# Side-chain replacements in a nanobody against a bacterial CPCC protein

The target was a bacterial cysteine-rich CPCC protein, or possibly one domain of it.

Target sequence: MFYPCPCCGYLTRIEEEHGTYGICPVCYWEDDELQYREPDLPGGANDESLNEARVHFKKCGACAPMFVNDVRKPLPDEIPINNKK

Its site was mostly loops, including a cysteine-rich stretch near the N terminus and a proline-containing tail, with a few helical residues alongside. The binder was a 125-residue nanobody.

Starting sequence: QVQLVESGGGSVQAGGSLRLSCVASGDTDDIIFMGWFRQAPGKEREGVAALLVALGEGYYADSVKGRFTVSLDNAKNTVYLQMNSLKPEDTALYYCAALTYDSILLNPSGEFGYWGQGTQVTVSA

Co-folded model of the target and the binder:
């Protein structure tokens, strides 16, 4: 069972609970619980706030422009319509 | 809050085509994915296609890949499902769904949080 990244929506998280500091391989968002709960808060594990990261993802496919060459395409099991047991 | 309205269902012979539409309204900037699901009588609801709104990337179930295409008209907040080479086993009630930023909090398994009422597609031999 995988869980959605709050920035890009792909099922890249192993844990249901936020705050693991895991990095989404598709958009590079780092799982900071405080930035998850306060989506306008910058300067946590991520320099950008979650809402800023969401805007960046729409523009360039990564949570920040500096990561556009670090991200990868989602795997089949990371697509929300395929997360079925 | 997002509201979704499907249209375009109908009856068609095998080998035919239909185009479904889903108009989104409300907080449409919160939409991450638009999805198409279907449910045939006596079967579980299954995912058919999904569109990542931010980048326009479409994804498909194996059973429809190559035959169905999902697309987005941003100006109309409308997602389409083009269904070609239809088969009798495509007969189902088709639902449009949305995965949004707020629905992520409520759907730990990645389930879509907003649903339309469905549009019937019937494919006869």
């Amino acid at each position: 069972m995988f869980y959605p990244c709050p920035c890009c929506g792909y099922l890249t998280r192993i844990e249901e609970e936020h705050g693991t500091y895991g990095i989404c391989p598709v958009c590079y968002w780092e799982d900071d619980e405080l930035q998850y709960r306060e989506p306008d808060l910058p300067g946590g594990a991520n320099d950008e706030s979650l809402n800023e990261a969401r805007v960046h993802f729409k523009k360039c496919g990564a949570c920040a422009p500096m990561f556009v060459n670090d991200v990868r395409k989602p795997l089949p099991d990371e697509i929300p319509i395929n997360n079925k047991k | 809050q997002v509201q979704l309205v499907e249209s375009g269902g109908g009856s068609v012979q095998a080998g035919g085509s239909l185009r479904l539409s889903c108009v989104a309204s409300g907080d449409t900037d919160d939409i991450i994915f638009m999805g198409w699901f279907r449910q045939a009588p006596g079967k579980e609801r299954e995912g058919v296609a999904a569109l990542l709104v931010a980048l326009g990337e479409g994804y498909y179930a194996d059973s429809v890949k190559g035959r169905f295409t999902v697309s987005l008209d941003n100006a109309k907040n409308t997602v389409y499902l083009q269904m070609n080479s239809l088969k009798p086993e495509d007969t189902a009630l088709y639902y449009c769904a949305a995965l949004t930023y707020d629905s992520i909090l409520l759907n730990p398994s990645g389930e879509f949080g907003y649903w339309g009422q469905g549009t019937q597609v019937t494919v006869s031999a």

Numbering runs sequentially along each chain and follows no antibody scheme. All structures and binding outcomes here were computed, not measured. Each variant was built on, and compared with, the best design so far, called the baseline.

## The target's helices and tail

The first variant was A54I, in the binder's CDR2. It was predicted to bind far more weakly than the baseline. Isoleucine touched target F57 and K58 just as alanine had, but binder L52 lost its contact with F57. The branched side chain may have been too bulky to let the loop settle against this helix.

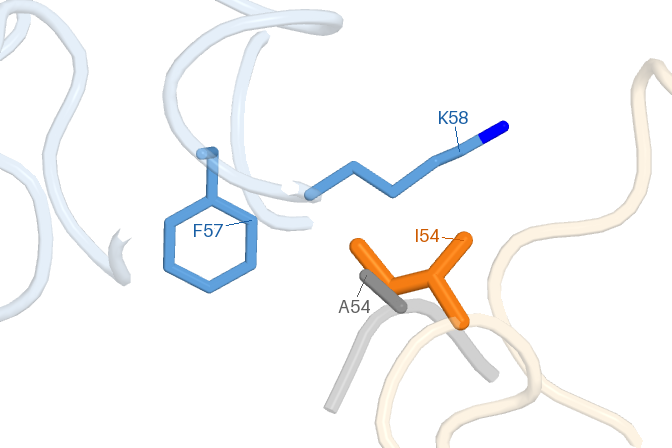
A54I beside target F57 and K58, with the old side chain gray, the new one orange and target residues blue. The close-ups each come from a single predicted structure, whose polar contacts are dashed; the text counts only contacts that most of the models share.

For F112Y in CDR3, the model expected binding to rise. Phenylalanine had rested on target P80 and I81. Tyrosine kept P80, traded I81 for N83 and hydrogen-bonded to the P80 backbone, while binder E111 reached target K85. The added hydroxyl plausibly anchored the tail without sacrificing ring packing. Y112 joined the baseline.

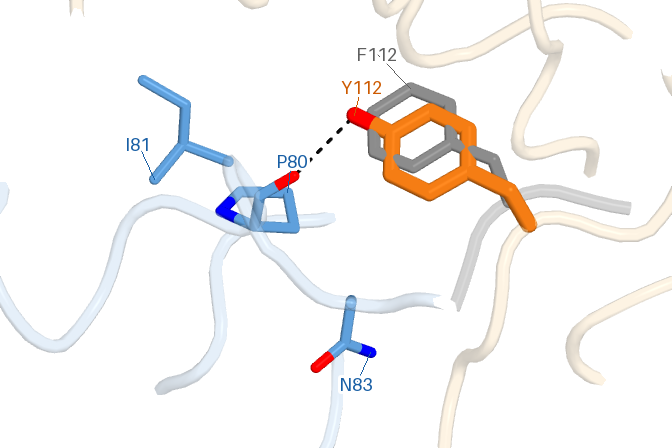
F112Y with target P80, I81 and N83.

What L99V with L105Y did to predicted binding was improve it. Valine gave up leucine's contact with target P80, tyrosine lay against target Y36 as leucine had, and binder I104 gained target P6 as E111 lost K85. An aromatic ring may have suited Y36 better, but neither replacement was tested alone. Both were carried forward.

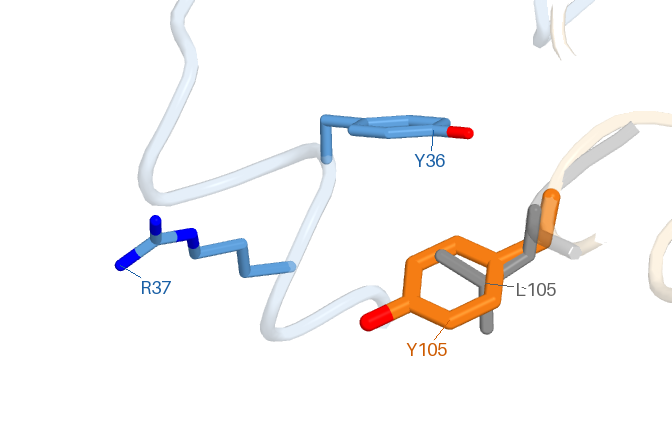
L105Y with target Y36 and R37.

## Around target Y10 and the cysteine loop

The thing to know about D29I with Y59F was that it weakened the modelled interaction. Binder position 29 still hydrogen-bonded to target K58 through its backbone. F59 kept tyrosine's packing on target Y10 and I79 but had no hydroxyl to bond with Y10, and binder L55 slipped off target F57. The missing bond may have contributed, though D29I also removed a charge near K58.

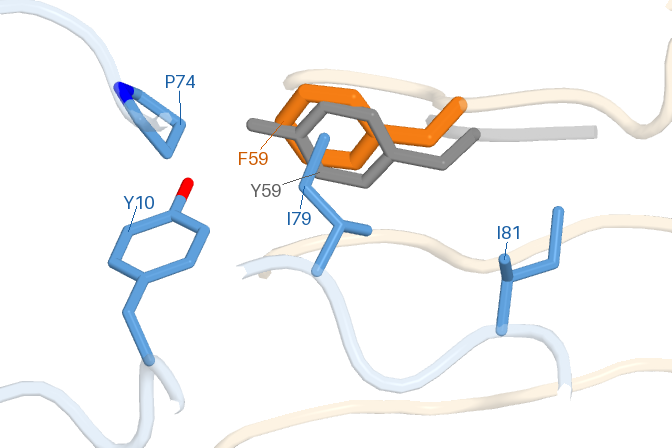
Y59F with target Y10, P74, I79 and I81.

For L52D with S109W, the computed verdict was much weaker binding. Aspartate hydrogen-bonded to target Y10 but abandoned leucine's contact with F57. Tryptophan packed against target Y3, which serine had only grazed, and binder I104 lost P6. Either a charge beside aromatic rings or the added bulk could have been costly.

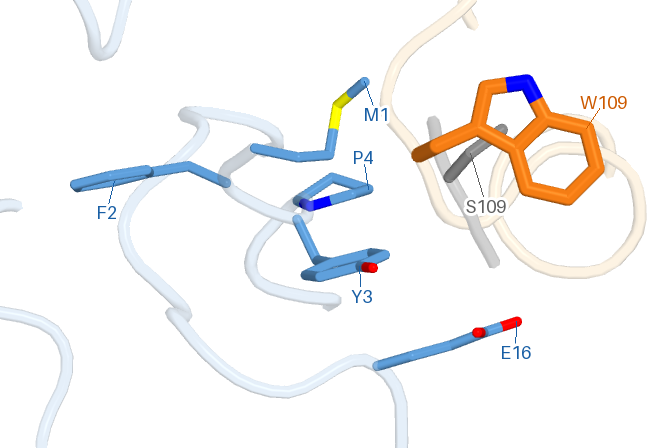
S109W with target M1, F2, Y3, P4 and E16.

It seemed from the prediction that A54T with Y101W bound less strongly than the baseline. Tryptophan kept tyrosine's contact with target R54 and added P6 and C7. However, threonine held K58 without F57, binder D29 lost its backbone bond to K58, and I104 lost P6. This fitted the idea that position 54 disliked branching, without clearing W101 of blame.

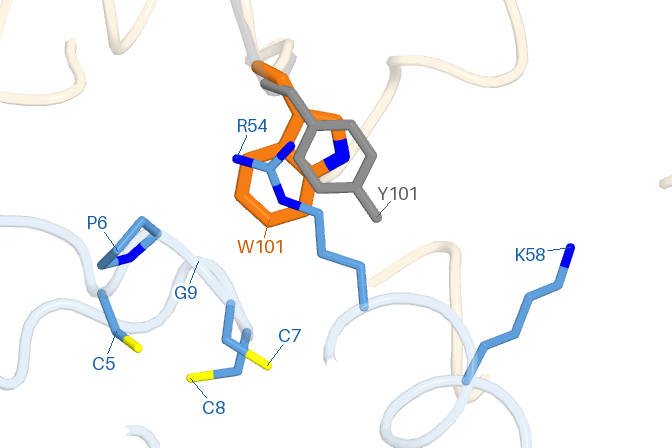
Y101W with target C5, P6, C7, C8, G9, R54 and K58.

Next came L52N with I104F. This binder was predicted to bind about as strongly as the baseline. Asparagine lost target F57 but hydrogen-bonded to Y10 and the C8 backbone, perhaps an even trade. Phenylalanine covered target P4 and P6 as isoleucine had, and the binder's framework gained contacts with target K84. Neither replacement was kept.

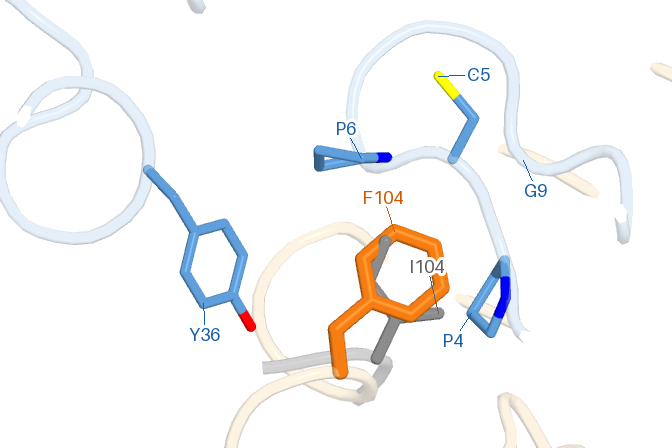
I104F with target P4, C5, P6, G9 and Y36.

For Y59R, the model expected binding to fall sharply. Arginine left target Y10 for the tail, forming a salt bridge with D77 and hydrogen bonds to the P76 and I79 backbones. Binder A50 lost target I81, and A54 lost F57. The new polar bonds apparently did not repay the disturbed packing and the cost of shielding a charge from water.

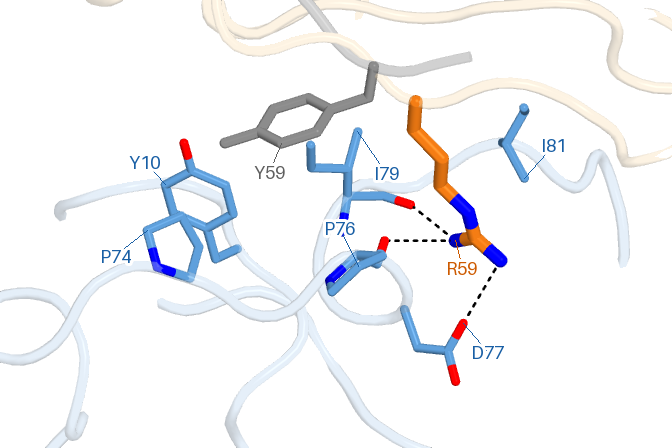
Y59R with target Y10, P74, P76, D77, I79 and I81.

What E57Y with Y59H did to predicted binding was essentially nothing. Histidine reproduced tyrosine's hydrogen bond to target Y10 and its packing on Y10 and I79, suggesting that another polar ring could serve here. Binder Y57 bonded to target K73, whereas glutamate had only brushed Y10. The baseline stayed as it was.

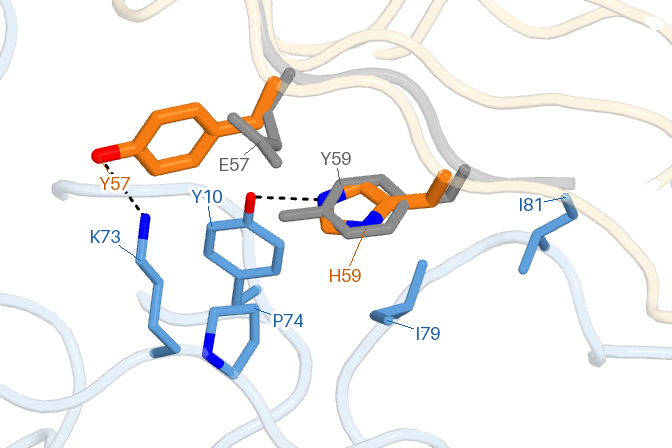
Y59H and E57Y with target Y10, K73, P74, I79 and I81.

## CDR3 and CDR2 on the N-terminal loop

The thing to know about I104V with G110S was that it weakened the predicted interaction. Isoleucine had covered target P4 and P6, but valine made no lasting contact. Serine added a hydrogen bond to target N83, where glycine had only skimmed P4. Valine was probably too short for the prolines, although replacing glycine could also have strained the loop.

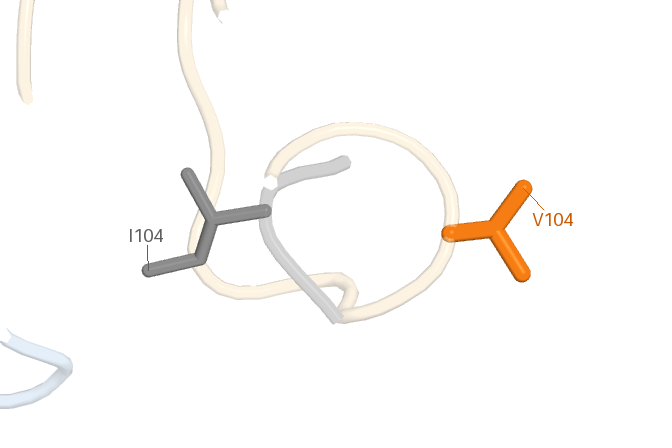
I104V, with the old binder laid onto the new pose and no target residue near enough to draw.

For L52H with D102E, the computed verdict was stronger binding. Histidine preserved leucine's packing on target Y10 and F57 and added a hydrogen bond to the C8 backbone, combining what leucine and asparagine had offered separately. Binder L55 gained Y10, while A54 lost F57. Position 102 had no steady target contact before or after, so histidine was the likelier, though unproven, cause. Both replacements entered the baseline.

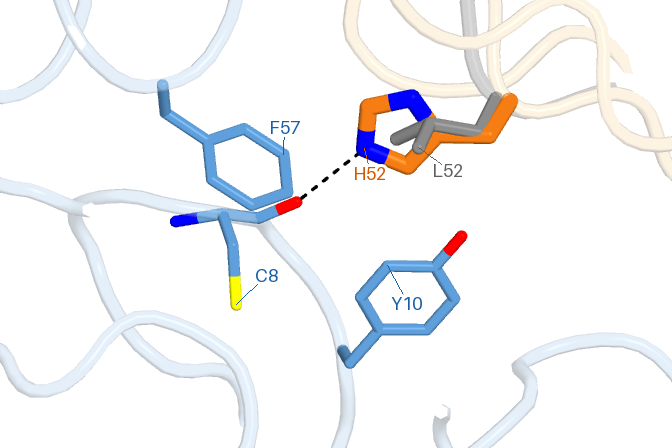
L52H with target C8, Y10 and F57.

It seemed that D29E with L55M left predicted binding about level. Glutamate kept the backbone bond to target K58, which needed no particular side chain. Methionine retained leucine's contact with target F57 and exchanged Y10 for K58 and G61, apparently an equivalent hydrophobic fit. Neither was adopted.

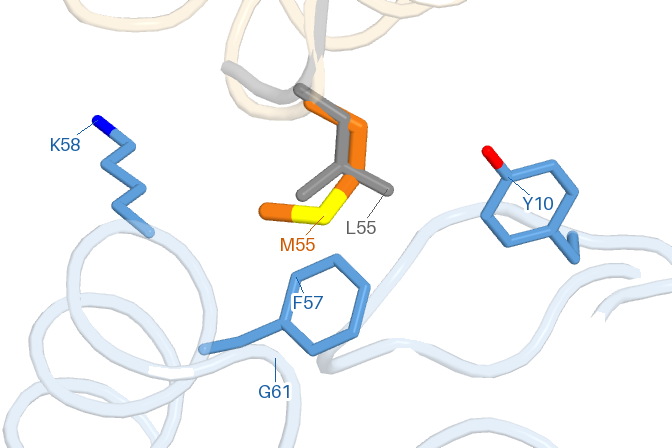
L55M with target Y10, F57, K58 and G61.

## The surface between target G9 and the tail

The following variant paired Y59I with Y101F. It was predicted to bind more weakly than the baseline. Isoleucine gave up both the bond and the packing with target Y10, settling on P76, I79 and I81. F101 still touched target R54. Each replacement removed a hydroxyl, but only position 59 visibly lost a partner.

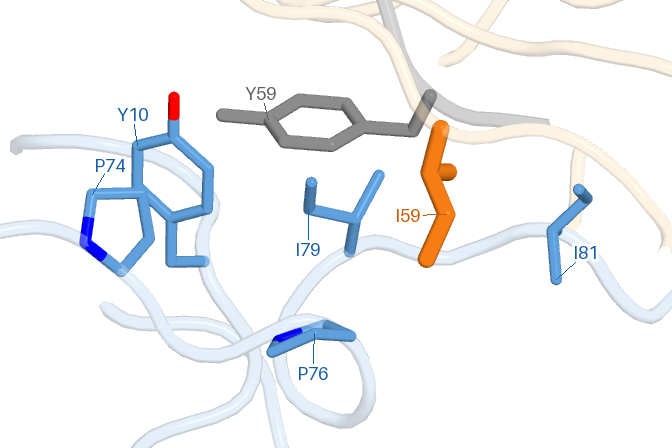
Y59I with target Y10, P74, P76, I79 and I81.

For H52F with Y112F, the model expected binding to fall. Both rings kept their packing, F52 on target Y10 and F57 and F112 on P80. However, the hydrogen bonds to the C8 and P80 backbones disappeared, and binder L55 lost Y10 and F57. This agreed with the earlier gain from Y112, though the share due to position 52 remained unknown.

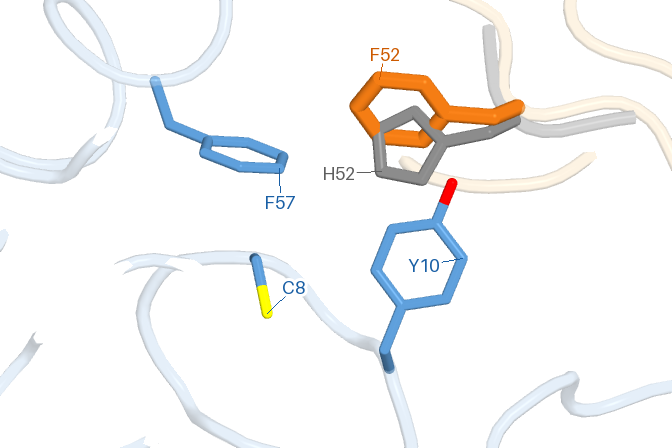
H52F with target C8, Y10 and F57.

What I32F with Y59L did to modelled binding was very little, and the pair was not kept. Leucine left target Y10 for P76, I79 and I81, much as isoleucine had. In CDR1, F32 extended the contact with target G9 to C7 and C8. That wider coverage may have offset a loss at 59, or leucine may simply have been tolerated. Either way, the bond to Y10 was not indispensable.

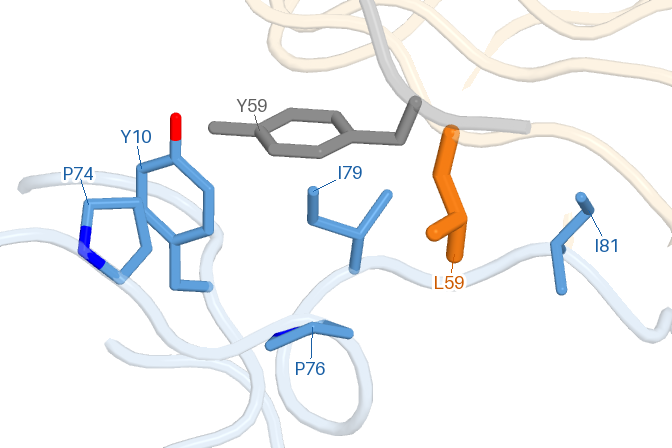
Y59L with target Y10, P74, P76, I79 and I81.

The thing to know about I32V with Y112L was that it greatly weakened the predicted interaction. Valine only grazed target G9, where isoleucine had packed. Leucine lost the bond to the P80 backbone and scarcely reached that proline, and binder D29 lost its bond to K58. Both shorter side chains probably left gaps.

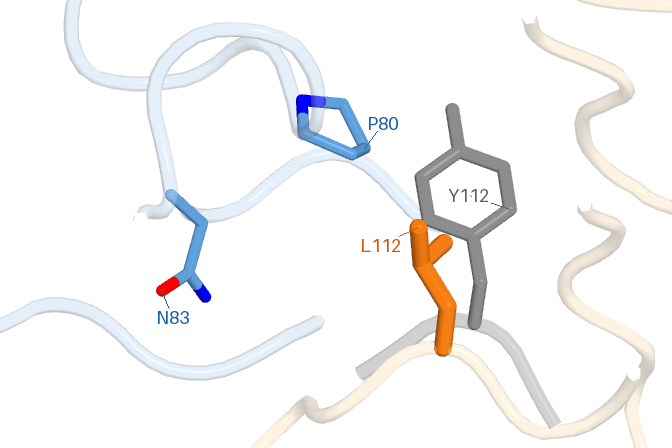
Y112L with target P80 and N83.

For I104M, the computed verdict was roughly unchanged binding, so isoleucine stayed. Methionine touched target P4 and P6, where isoleucine in this baseline touched only P4, while binder I32 lost G9. Another long hydrophobic side chain thus appeared acceptable on the prolines.

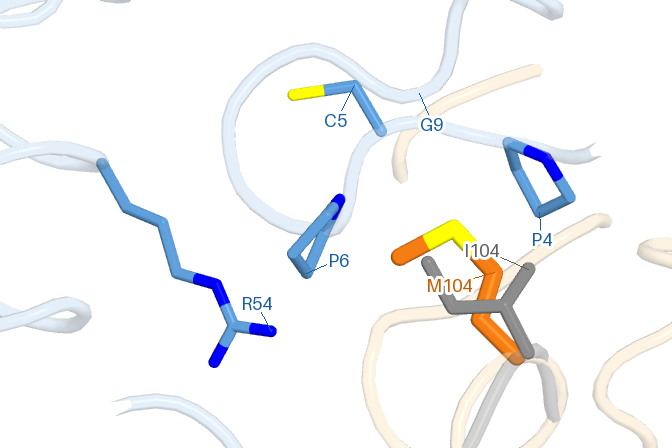
I104M with target P4, C5, P6, G9 and R54.

It seemed from the model that I32S bound far less strongly than the baseline. Serine made only glancing contact with target C8 and G9, binder D29 lost its bond to K58, and L55 lost Y10. Because I104M had shed the G9 contact without a net penalty, isoleucine's bulk may also have mattered for supporting the binder's own loops.

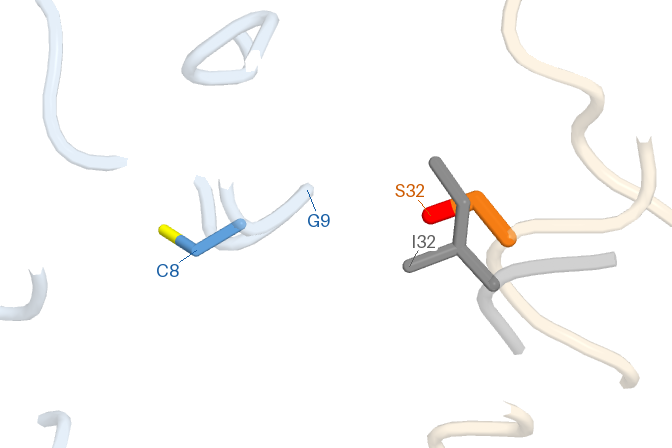
I32S with target C8 and G9.

## The whole interface

The best design carried L52H, L99V, D102E, L105Y and F112Y. It was predicted to bind far better than the start, with a confidently modelled interface.

Final sequence: QVQLVESGGGSVQAGGSLRLSCVASGDTDDIIFMGWFRQAPGKEREGVAALHVALGEGYYADSVKGRFTVSLDNAKNTVYLQMNSLKPEDTALYYCAAVTYESIYLNPSGEYGYWGQGTQVTVSA

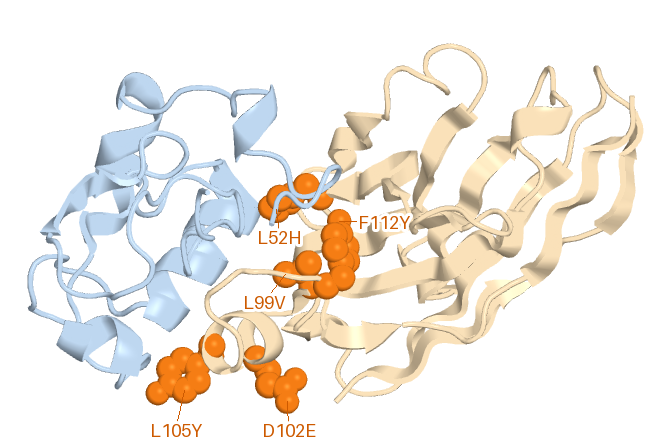
The final complex, with the target pale blue, the binder pale orange and side chains differing from the start as orange spheres.

The predictions favored rings that both packed and hydrogen-bonded: binder Y112 on target P80, H52 among target C8, Y10 and F57, and tyrosine, or perhaps histidine, at binder 59 against target Y10 and I79. Support was cleanest for Y112, whose gain came from a single replacement.

Around these, they favored sizeable hydrophobic side chains at binder 32 over target G9, at 55 against F57 and at 104 on P4 and P6. Alanine suited binder 54 beside the target helix, and tyrosine at 105 against target Y36 belonged to a favorable pair.

They disfavored branching at 54, a small residue at 32 and arginine at 59. From paired replacements, they also argued more tentatively against aspartate at 52 and shorter side chains at 104 or 112. Extra contacts, even a salt bridge, did not reliably improve predicted binding when existing packing was lost.